# Nanobody mutations at an arginine-bearing surface of a Rap1a/Tai immunity protein

An arginine projects from a helix of the target, a Rap1a/Tai family immunity protein from Methylobacterium oxalidis, and meets the acidic CDR2 loop of a designed nanobody. All structures here are modeled, and every verdict on binding is a prediction drawn from those models, not a measurement.

Target sequence: MRRPLVWAVPLLLVSSVHVEAMSGNELHELCKAPSTSQRYALGLRYTLGEMSAADASGSARRSYCRAYGMKVEQAHRTVCRWLKLNPRHRHEAAGPLVGSALREIWPCAKQL

Starting nanobody: EVQLVESGGGLVQAGGSLRLSCVASGITLGTGATAWYRQPPGNERDWVATILDDITNYADSVKGRFTVSRDNAKNTLYLQMNSLEPEDTATYYCWDASNKIWGQGTLVTVSS

The predicted pose of the binder on its target:
């Protein structure tokens, strides 16, 4: 079984670029996988990564305001539902879309 | 023509209840997050509550007292306000995230 020449060459790139290269369409596909599956877990980890990056960056004007006690699973379910309801945006990069989805439910006190 | 029209505001005694309505025309509310904001006299517009499908979220100051809901068949967003306090006095606006439009507002005055 001769592989995945397509995959062999960019293995390095897949591991290093995965979070930022993902589209909303790709994240939406992960959202549709069964919640016990590895694909769903990958999507959940993507949401966690974006939340962690937003928290570290302090980019509040484009960020949601994280409610005390917000769990990553609740955030990911929100992202997944938002992507379902917003097909027009799915072609965009997934990272900013995570922020947009979370901001609609957890807006900052100062509304932009 | 696209409009959001709030109604149900008025004068109410502290401890009382009001139900606000926001009727949409020219758009369908069920395609995205919809929210209530309020602007106290002399202050900035503050977020109150958001609904996206079955996901709801509330500002800490109104949790347990206010309930947001949406009737997609009537294309109407509601805010049930119980145990009203004088600090709830504000003009209440509805917001539709998908179309980025505001209603004209309805004034709620809570007297001591």
């Amino acid at each position: 079984m001769r592989r995945p020449l397509v995959w062999a060459v960019p293995l390095l790139l897949v591991s290093s670029v995965h979070v930022e290269a993902m589209s909303g369409n790709e994240l939406h596909e992960l959202c549709k996988a069964p919640s016990t599956s590895q694909r769903y877990a990958l999507g959940l980890r993507y949401t966690l990564g974006e939340m962690s990056a937003a928290d570290a960056s302090g980019s509040a004007r484009r960020s949601y305001c994280r409610a005390y006690g917000m769990k990553v699973e609740q955030a990911h379910r929100t992202v997944c539902r938002w992507l379902k309801l917003n097909p027009r945006h799915r072609h965009e990069a997934a990272g900013p879309l995570v922020g947009s989805a979370l901001r609609e439910i957890w807006p900052c006190a100062k509304q932009l | 023509e696209v409009q959001l029209v709030e109604s149900g505001g008025g004068l109410v005694q502290a401890g009382g209840s009001l139900r606000l309505s926001c009727v949409a025309s020219g758009i369908t509310l069920g395609t995205g997050a919809t929210a209530w904001y309020r602007q106290p006299p002399g202050n900035e517009r503050d977020w109150v509550a958001t609904i996206l499908d079955d996901i709801t979220n509330y500002a800490d100051s109104v949790k347990g007292r206010f309930t947001v809901s949406r009737d997609n068949a009537k294309n109407t967003l509601y805010l049930q306000m119980n145990s009203l306090e004088p600090e709830d006095t504000a003009t209440y606006y509805c917001w539709d995230a998908s179309n980025k439009i505001w209603g004209q507002g309805t004034l709620v005055t809570v007297s001591s």

Numbering is sequential along each chain and follows no antibody scheme. At the start, binder Asp53 and Asp54 form salt bridges with that arginine, target Arg81, while binder Leu52 rests on target Trp82, Leu85 and Ile105. All mutations are in the binder, and each round starts from the running best.

## Round 1: Gly30→Val, Leu52→Trp, Asp54→Glu

Together, Gly30→Val, Leu52→Trp and Asp54→Glu are predicted to be damaging. Beforehand, Gly30 in CDR1 grazes target Leu85, Leu52 covers the hydrophobic patch and Asp54 pairs with target Arg81. The variant cannot be placed reliably. Tryptophan may crowd the patch, but the mutations cannot be separated.

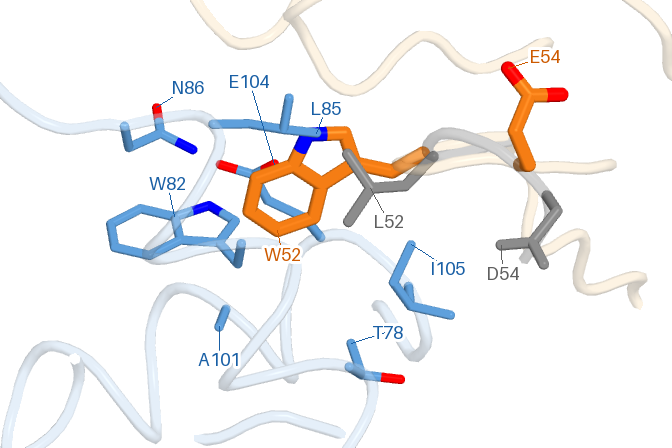
Leu52→Trp and Asp54→Glu laid onto the earlier pose near target Trp82, Leu85 and Ile105, with old side chains gray, new ones orange and target residues blue. Throughout, dashed lines are the polar contacts of just the one model drawn; the discussion ignores those that don't recur across predictions.

## Round 2: Thr50→Phe, Ile55→Leu

The CDR2 pair Thr50→Phe and Ile55→Leu is predicted to be damaging. In the running best, Thr50 lies against target Ile105, and Ile55 against target Thr78 and Arg81. No dependable pose emerges after the change, so poor accommodation of the phenyl ring is only a possibility.

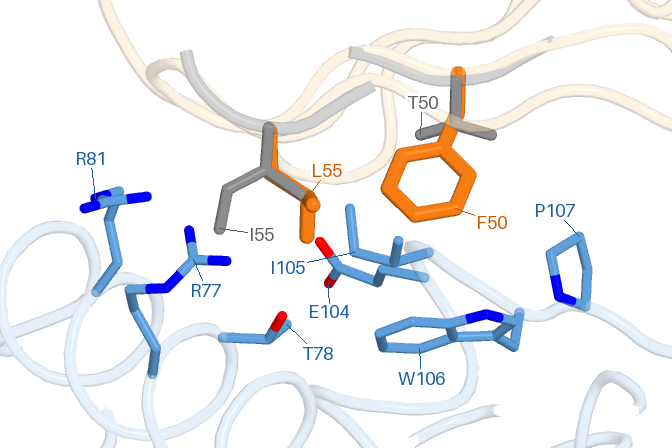
Thr50→Phe and Ile55→Leu superimposed on the earlier pose, with target Thr78, Arg81 and Ile105.

## Round 3: Ile51→Leu, Asn57→Glu, Ala97→Gly

Combining Ile51→Leu, Asn57→Glu and Ala97→Gly is predicted to be strongly advantageous, and all three carry forward. In CDR2, Asn57 touches target Ile105 and Trp106 and hydrogen-bonds to the Ile105 backbone. Glu57 instead forms a salt bridge with target Arg77, and both packs against and hydrogen-bonds to target Gln74. In CDR3, losing the Ala97 methyl group leaves only a faint contact with target Glu104. Position 51 has no steady target contact in either form.

The nanobody also shifts. Its Ala33 gains a backbone hydrogen bond to target Glu104 and packing on target Ile105, while its Tyr37 and Trp47 leave target Gln111 and Pro107, respectively. Charge pairing and a closer approach may both contribute.

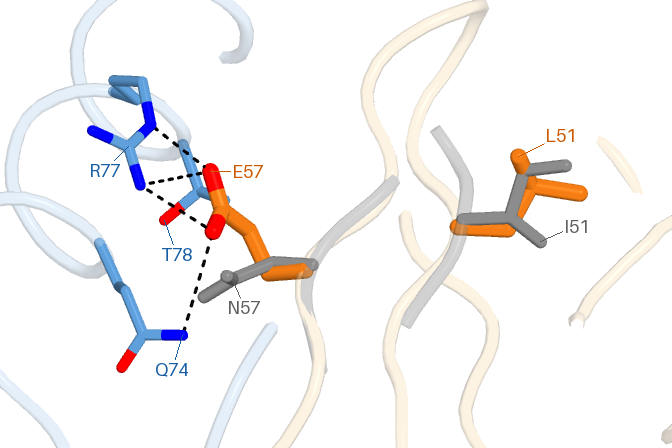
Asn57→Glu and Ile51→Leu near target Gln74, Arg77 and Thr78, with the old binder laid onto the new pose.

## Round 4: Leu52→Phe, Gly97→Ala, Ser98→Gly

Leu52→Phe with Gly97→Ala and Ser98→Gly is predicted to be severely damaging. Leu52 starts out against target Thr78, Arg81, Trp82 and Leu85, while Gly97 and Ser98 just reach target Glu104. The variant's placement is uncertain, so its contacts cannot identify the cause.

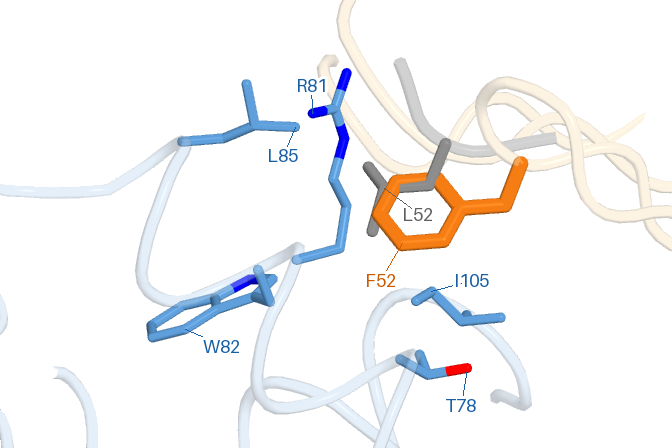
Leu52→Phe among target Thr78, Arg81, Trp82, Leu85 and Ile105.

## Round 5: Gly97→Lys, Ser98→Lys

Introducing Gly97→Lys and Ser98→Lys is predicted to be highly damaging. Both original residues skim target Glu104, which lysine could in principle pair with, yet no credible complex results. The long side chains may need more room than this part of CDR3 has.

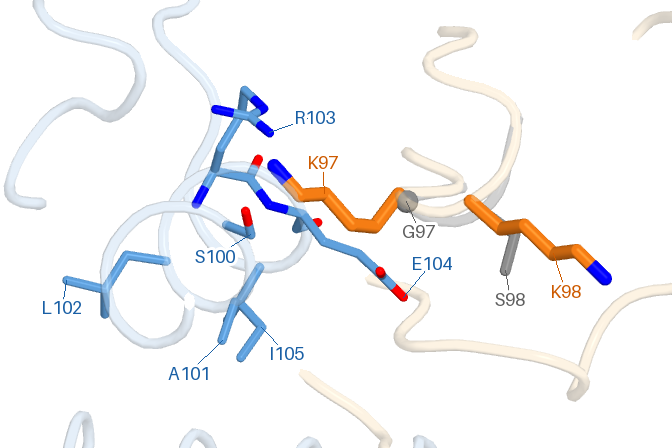
Gly97→Lys and Ser98→Lys laid onto the earlier pose beside target Arg103, Glu104 and Ile105.

## Round 6: Asp54→Asn

Asp54→Asn is predicted to be tolerated, with essentially no change, and is not kept. The salt bridge to target Arg81 becomes a hydrogen bond, and binder Tyr37 and Trp47 gain contact with target Tyr68. A neutral polar partner for the arginine appears sufficient here, although the framework gains may offset some loss.

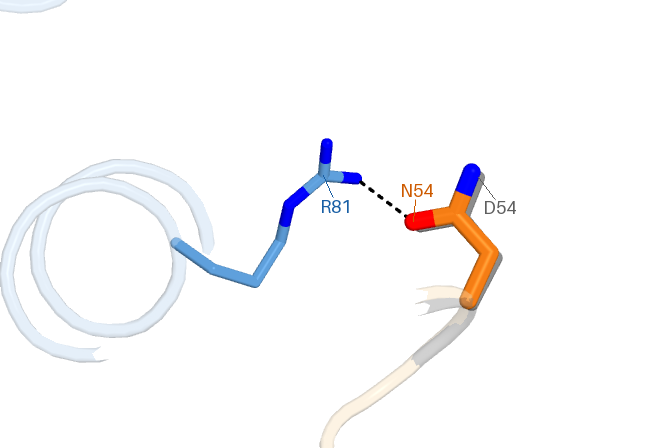
Asp54→Asn beside target Arg81.

## Round 7: Asp54→Leu

At the same position, Asp54→Leu is predicted to be damaging. The salt bridge gives way to a glancing contact with target Arg81. Leucine resembles asparagine in shape, but its side chain cannot accept a hydrogen bond, which suggests that the polar interaction is what matters.

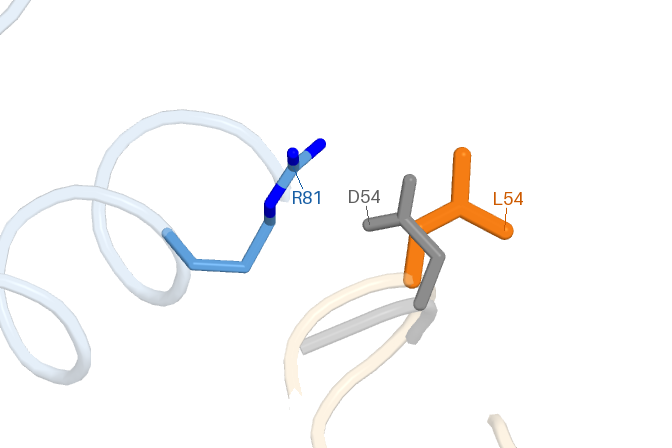
Asp54→Leu next to target Arg81.

## Round 8: Leu52→Arg

The single mutation Leu52→Arg is predicted to be severely damaging. Leucine nestles among target Thr78, Arg81, Trp82 and Leu85, whereas the arginine variant finds no reliable pose. A positive charge probably suits neither the nonpolar surface nor the neighboring target arginine.

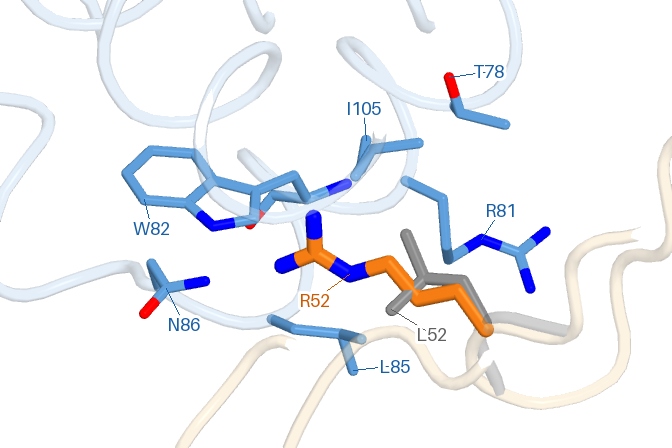
Leu52→Arg overlaid on the earlier pose near target Arg81, Trp82 and Leu85.

## Round 9: Gly32→Ala, Tyr58→Leu

Pairing Gly32→Ala in CDR1 with Tyr58→Leu in CDR2 is predicted to be damaging. Position 32 still grazes target Glu104, and the backbone at 58 still hydrogen-bonds to target Gln74. However, binder Ala33 loses its backbone hydrogen bond to target Glu104. The adjacent new methyl group may disturb it, though neither mutation is tested alone.

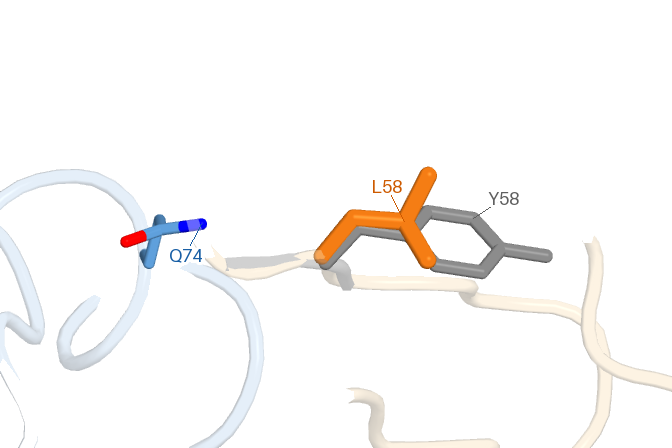
Tyr58→Leu beside target Gln74.

## Round 10: Trp95→Met, Gly97→Arg

In CDR3, Trp95→Met and Gly97→Arg are predicted to be highly damaging. Trp95 hydrogen-bonds to the backbone of target Glu104 and leans on target Pro107, while Gly97 brushes Glu104. The variant has no trustworthy placement. Either losing the indole ring or adding bulk at 97 could be responsible.

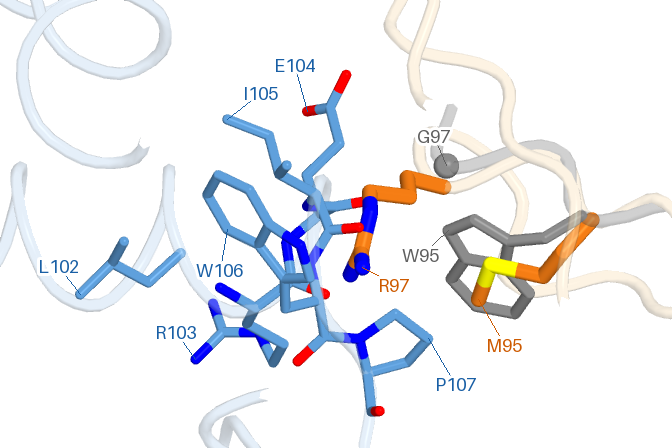
Trp95→Met and Gly97→Arg laid onto the earlier pose near target Glu104, Ile105 and Pro107.

## Round 11: Leu52→Phe

On its own, Leu52→Phe is predicted to be tolerated, and the running best keeps leucine. The ring retains leucine's packing on target Thr78, Arg81, Trp82 and Leu85 and also reaches Ile105, with no net benefit. The patch seems to accept either side chain, which points to the CDR3 mutations as the likelier problem in round 4.

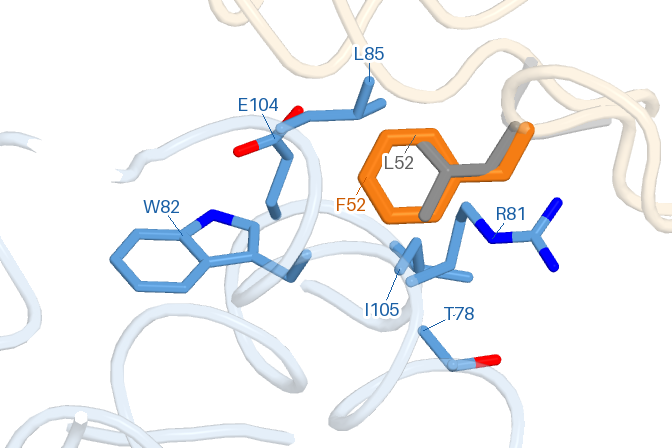
Leu52→Phe with target Arg81, Trp82, Leu85 and Ile105.

## Round 12: Glu57→Asn, Gly97→Ala

The reversions Glu57→Asn and Gly97→Ala are predicted to be strongly damaging. Asn57 touches target Gln74 and Trp106 and hydrogen-bonds to Thr78, but the salt bridge to target Arg77 is gone. Ala97 again presses on target Glu104, the pose moves, and binder Ala33 loses its backbone hydrogen bond. Since Leu51 remains, it evidently cannot deliver the gain of round 3 by itself.

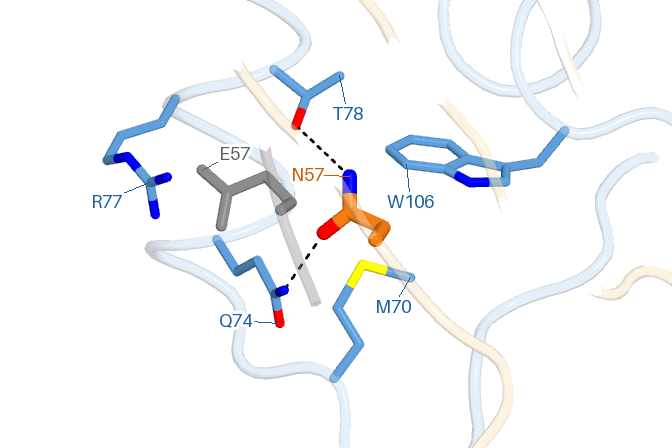
Glu57→Asn among target Gln74, Arg77, Thr78 and Trp106.

## Round 13: Ile55→Leu, Ser98→Tyr

Ile55→Leu with Ser98→Tyr is predicted to be advantageous, and both join the running best. Where Ile55 meets only target Arg81, Leu55 spreads across Arg77, Thr78 and Arg81. Tyr98, like serine, scarcely reaches target Glu104. Binder Tyr37 and Thr50 gain contact with target Ile105, while some packing elsewhere is lost.

Leucine may fit the nonpolar stems of the arginines better, although its share is not isolated. Its presence here also makes Phe50 the more likely cause of the result in round 2.

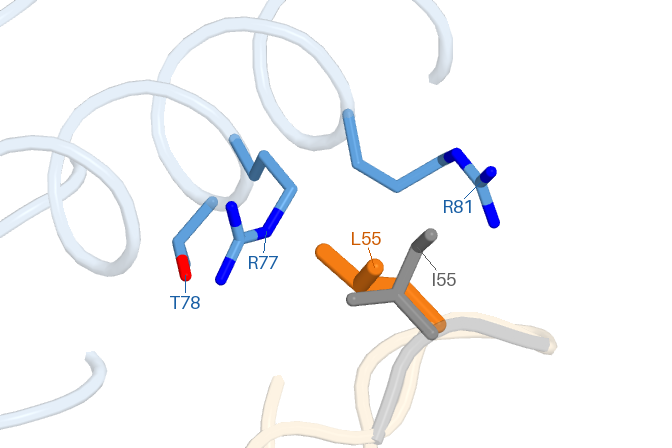
Ile55→Leu against target Arg77, Thr78 and Arg81.

## Round 14: Leu52→Phe, Gly97→Thr

Together, Leu52→Phe and Gly97→Thr are predicted to be severely damaging. Before the change, Leu52 sits on target Arg81, Trp82 and Leu85, and Gly97 skims target Glu104. Afterward the pose is unresolved. Because Phe52 is tolerated in the previous running best, suspicion falls on the branched threonine.

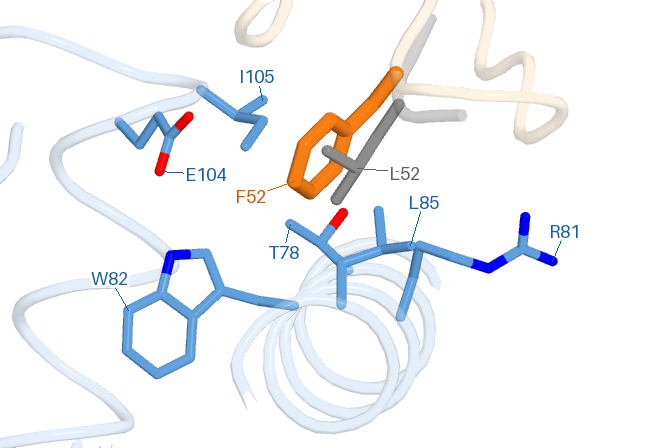
Leu52→Phe near target Arg81, Trp82, Leu85 and Glu104.

## Round 15: Leu52→Ile, Leu55→Trp, Tyr58→Met

The set Leu52→Ile, Leu55→Trp and Tyr58→Met is predicted to be damaging. Ile52 keeps target Arg81 and Leu85 but loses Trp82. Trp55 reaches the same residues as leucine, and Met58 preserves the backbone hydrogen bond to target Gln74. Poorer coverage of the hydrophobic patch is a plausible cause, but any of the three could contribute.

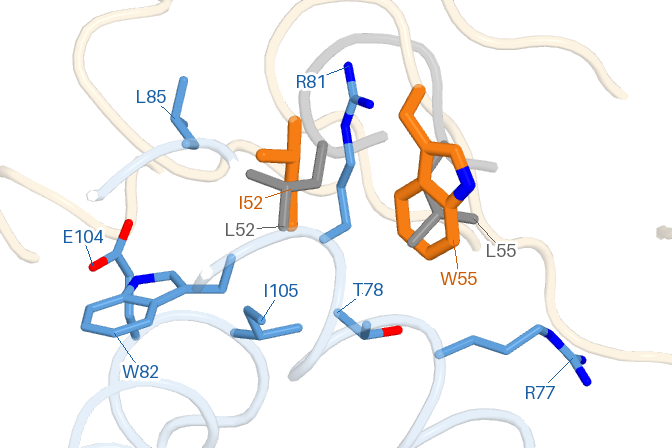
Leu52→Ile and Leu55→Trp with target Arg77, Arg81, Trp82 and Leu85.

## Round 16: Glu57→Tyr

Glu57→Tyr is predicted to be strongly damaging. Tyrosine stays against target Gln74, adds packing on Trp106 and hydrogen-bonds to Thr78, but gives up the salt bridge to target Arg77. Asparagine makes the same trade in round 12, so neutral contacts appear to be a poor substitute for this charge pair.

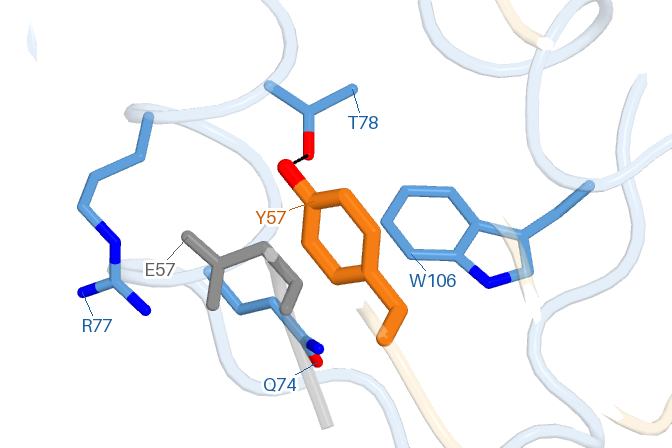
Glu57→Tyr among target Gln74, Arg77, Thr78 and Trp106.

## Round 17: Thr34→Ser, Asp53→Glu

Thr34→Ser and Asp53→Glu are predicted to be tolerated, with no clear gain, and are not carried forward. Position 34 in CDR1 has no lasting target contact either way. Glu53 keeps aspartate's packing on target Leu85 and adds salt bridges to target Arg81 and Lys84. The cost of desolvating and ordering these flexible side chains may cancel their attraction.

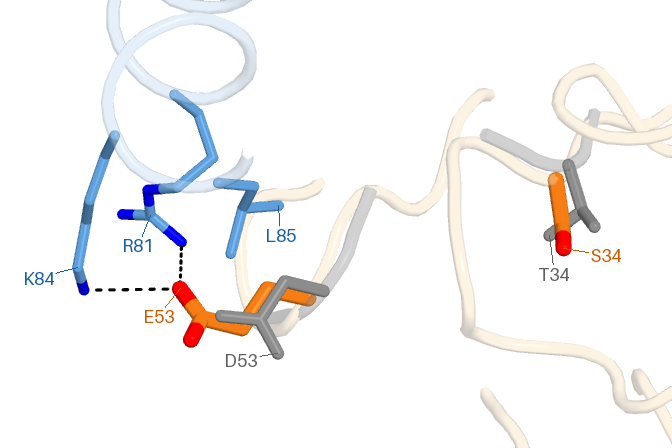
Asp53→Glu and Thr34→Ser, shown with target Arg81, Lys84 and Leu85.

## Round 18: Asp53→Gly, Tyr58→Phe

The combination of Asp53→Gly and Tyr58→Phe is predicted to be tolerated, leaving the running best as it is. Gly53 gives up most of the contact with target Leu85, and Phe58 retains the backbone hydrogen bond to target Gln74. Neither the side chain at 53 nor the hydroxyl at 58 appears essential.

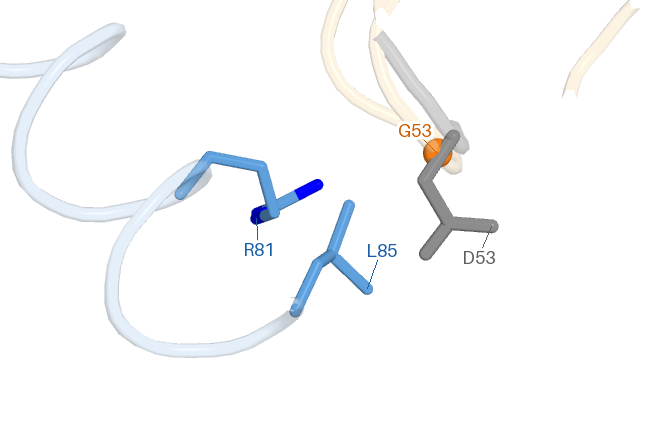
Asp53→Gly beside target Arg81 and Leu85.

## Round 19: Thr50→Ser

Thr50→Ser is predicted to be advantageous and is kept. Serine lacks threonine's methyl group but still lies against target Ile105. Binder Tyr37 and Trp47 gain packing on target Tyr68, and binder Asp53 on target Arg81, while a few contacts lapse, including that of binder Trp102 with target Pro107. A smaller residue may let the framework settle better. Similar Tyr68 contacts bring no benefit in rounds 6 and 11, however, so they do not fully explain the result.

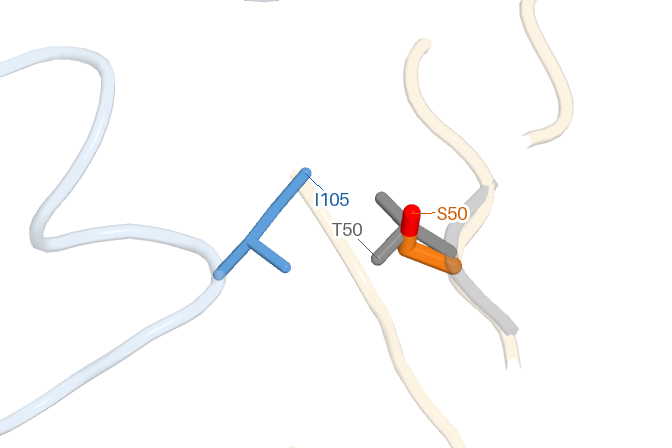
Thr50→Ser next to target Ile105.

## The resulting design

The overall best design carries Thr50→Ser, Ile51→Leu, Ile55→Leu, Asn57→Glu, Ala97→Gly and Ser98→Tyr. Its interface is modeled with confidence, and it is predicted to bind far better than the starting nanobody.

Final sequence: EVQLVESGGGLVQAGGSLRLSCVASGITLGTGATAWYRQPPGNERDWVASLLDDLTEYADSVKGRFTVSRDNAKNTLYLQMNSLEPEDTATYYCWDGYNKIWGQGTLVTVSS

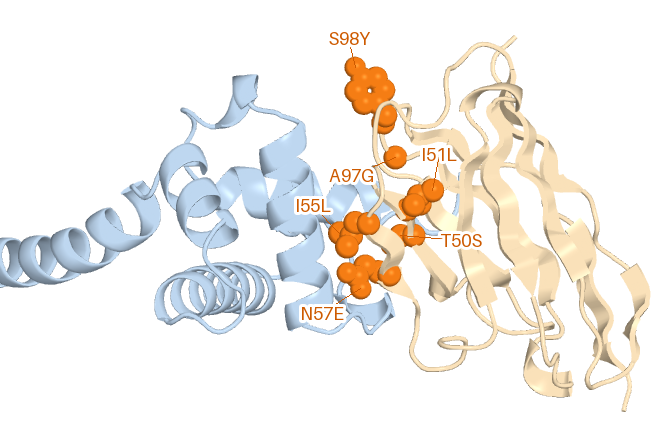
The whole final complex, with the target pale blue, the binder pale orange and side chains that differ from the start as orange spheres.

## What this target wants from a binder

Along the target's basic helix, the predictions favor glutamate at binder position 57, paired with target Arg77, and aspartate or asparagine at 54, facing target Arg81. Extra salt bridges from position 53 bring no evident benefit. They also favor leucine or phenylalanine at 52 over target Trp82 and Leu85 and, less certainly, leucine at 55 along the arginines.

Near target Glu104 and Ile105, the predictions favor small residues: serine at binder position 50 and probably glycine at 97. Every variant that replaces this glycine is predicted to be strongly damaging, although each carries another mutation too. Binder Ala33, Tyr37 and Trp95 hydrogen-bond to this stretch of the target. The modeled interface also includes binder Trp47 on target Tyr68, Met70, Gln74 and Trp106, and binder Asp60 paired with target Lys71.

The changes to avoid, on these predictions, are a positive charge at 52, a nonpolar side chain at 54, loss of the acid at 57 and, on less direct evidence, added bulk at 50 or 97.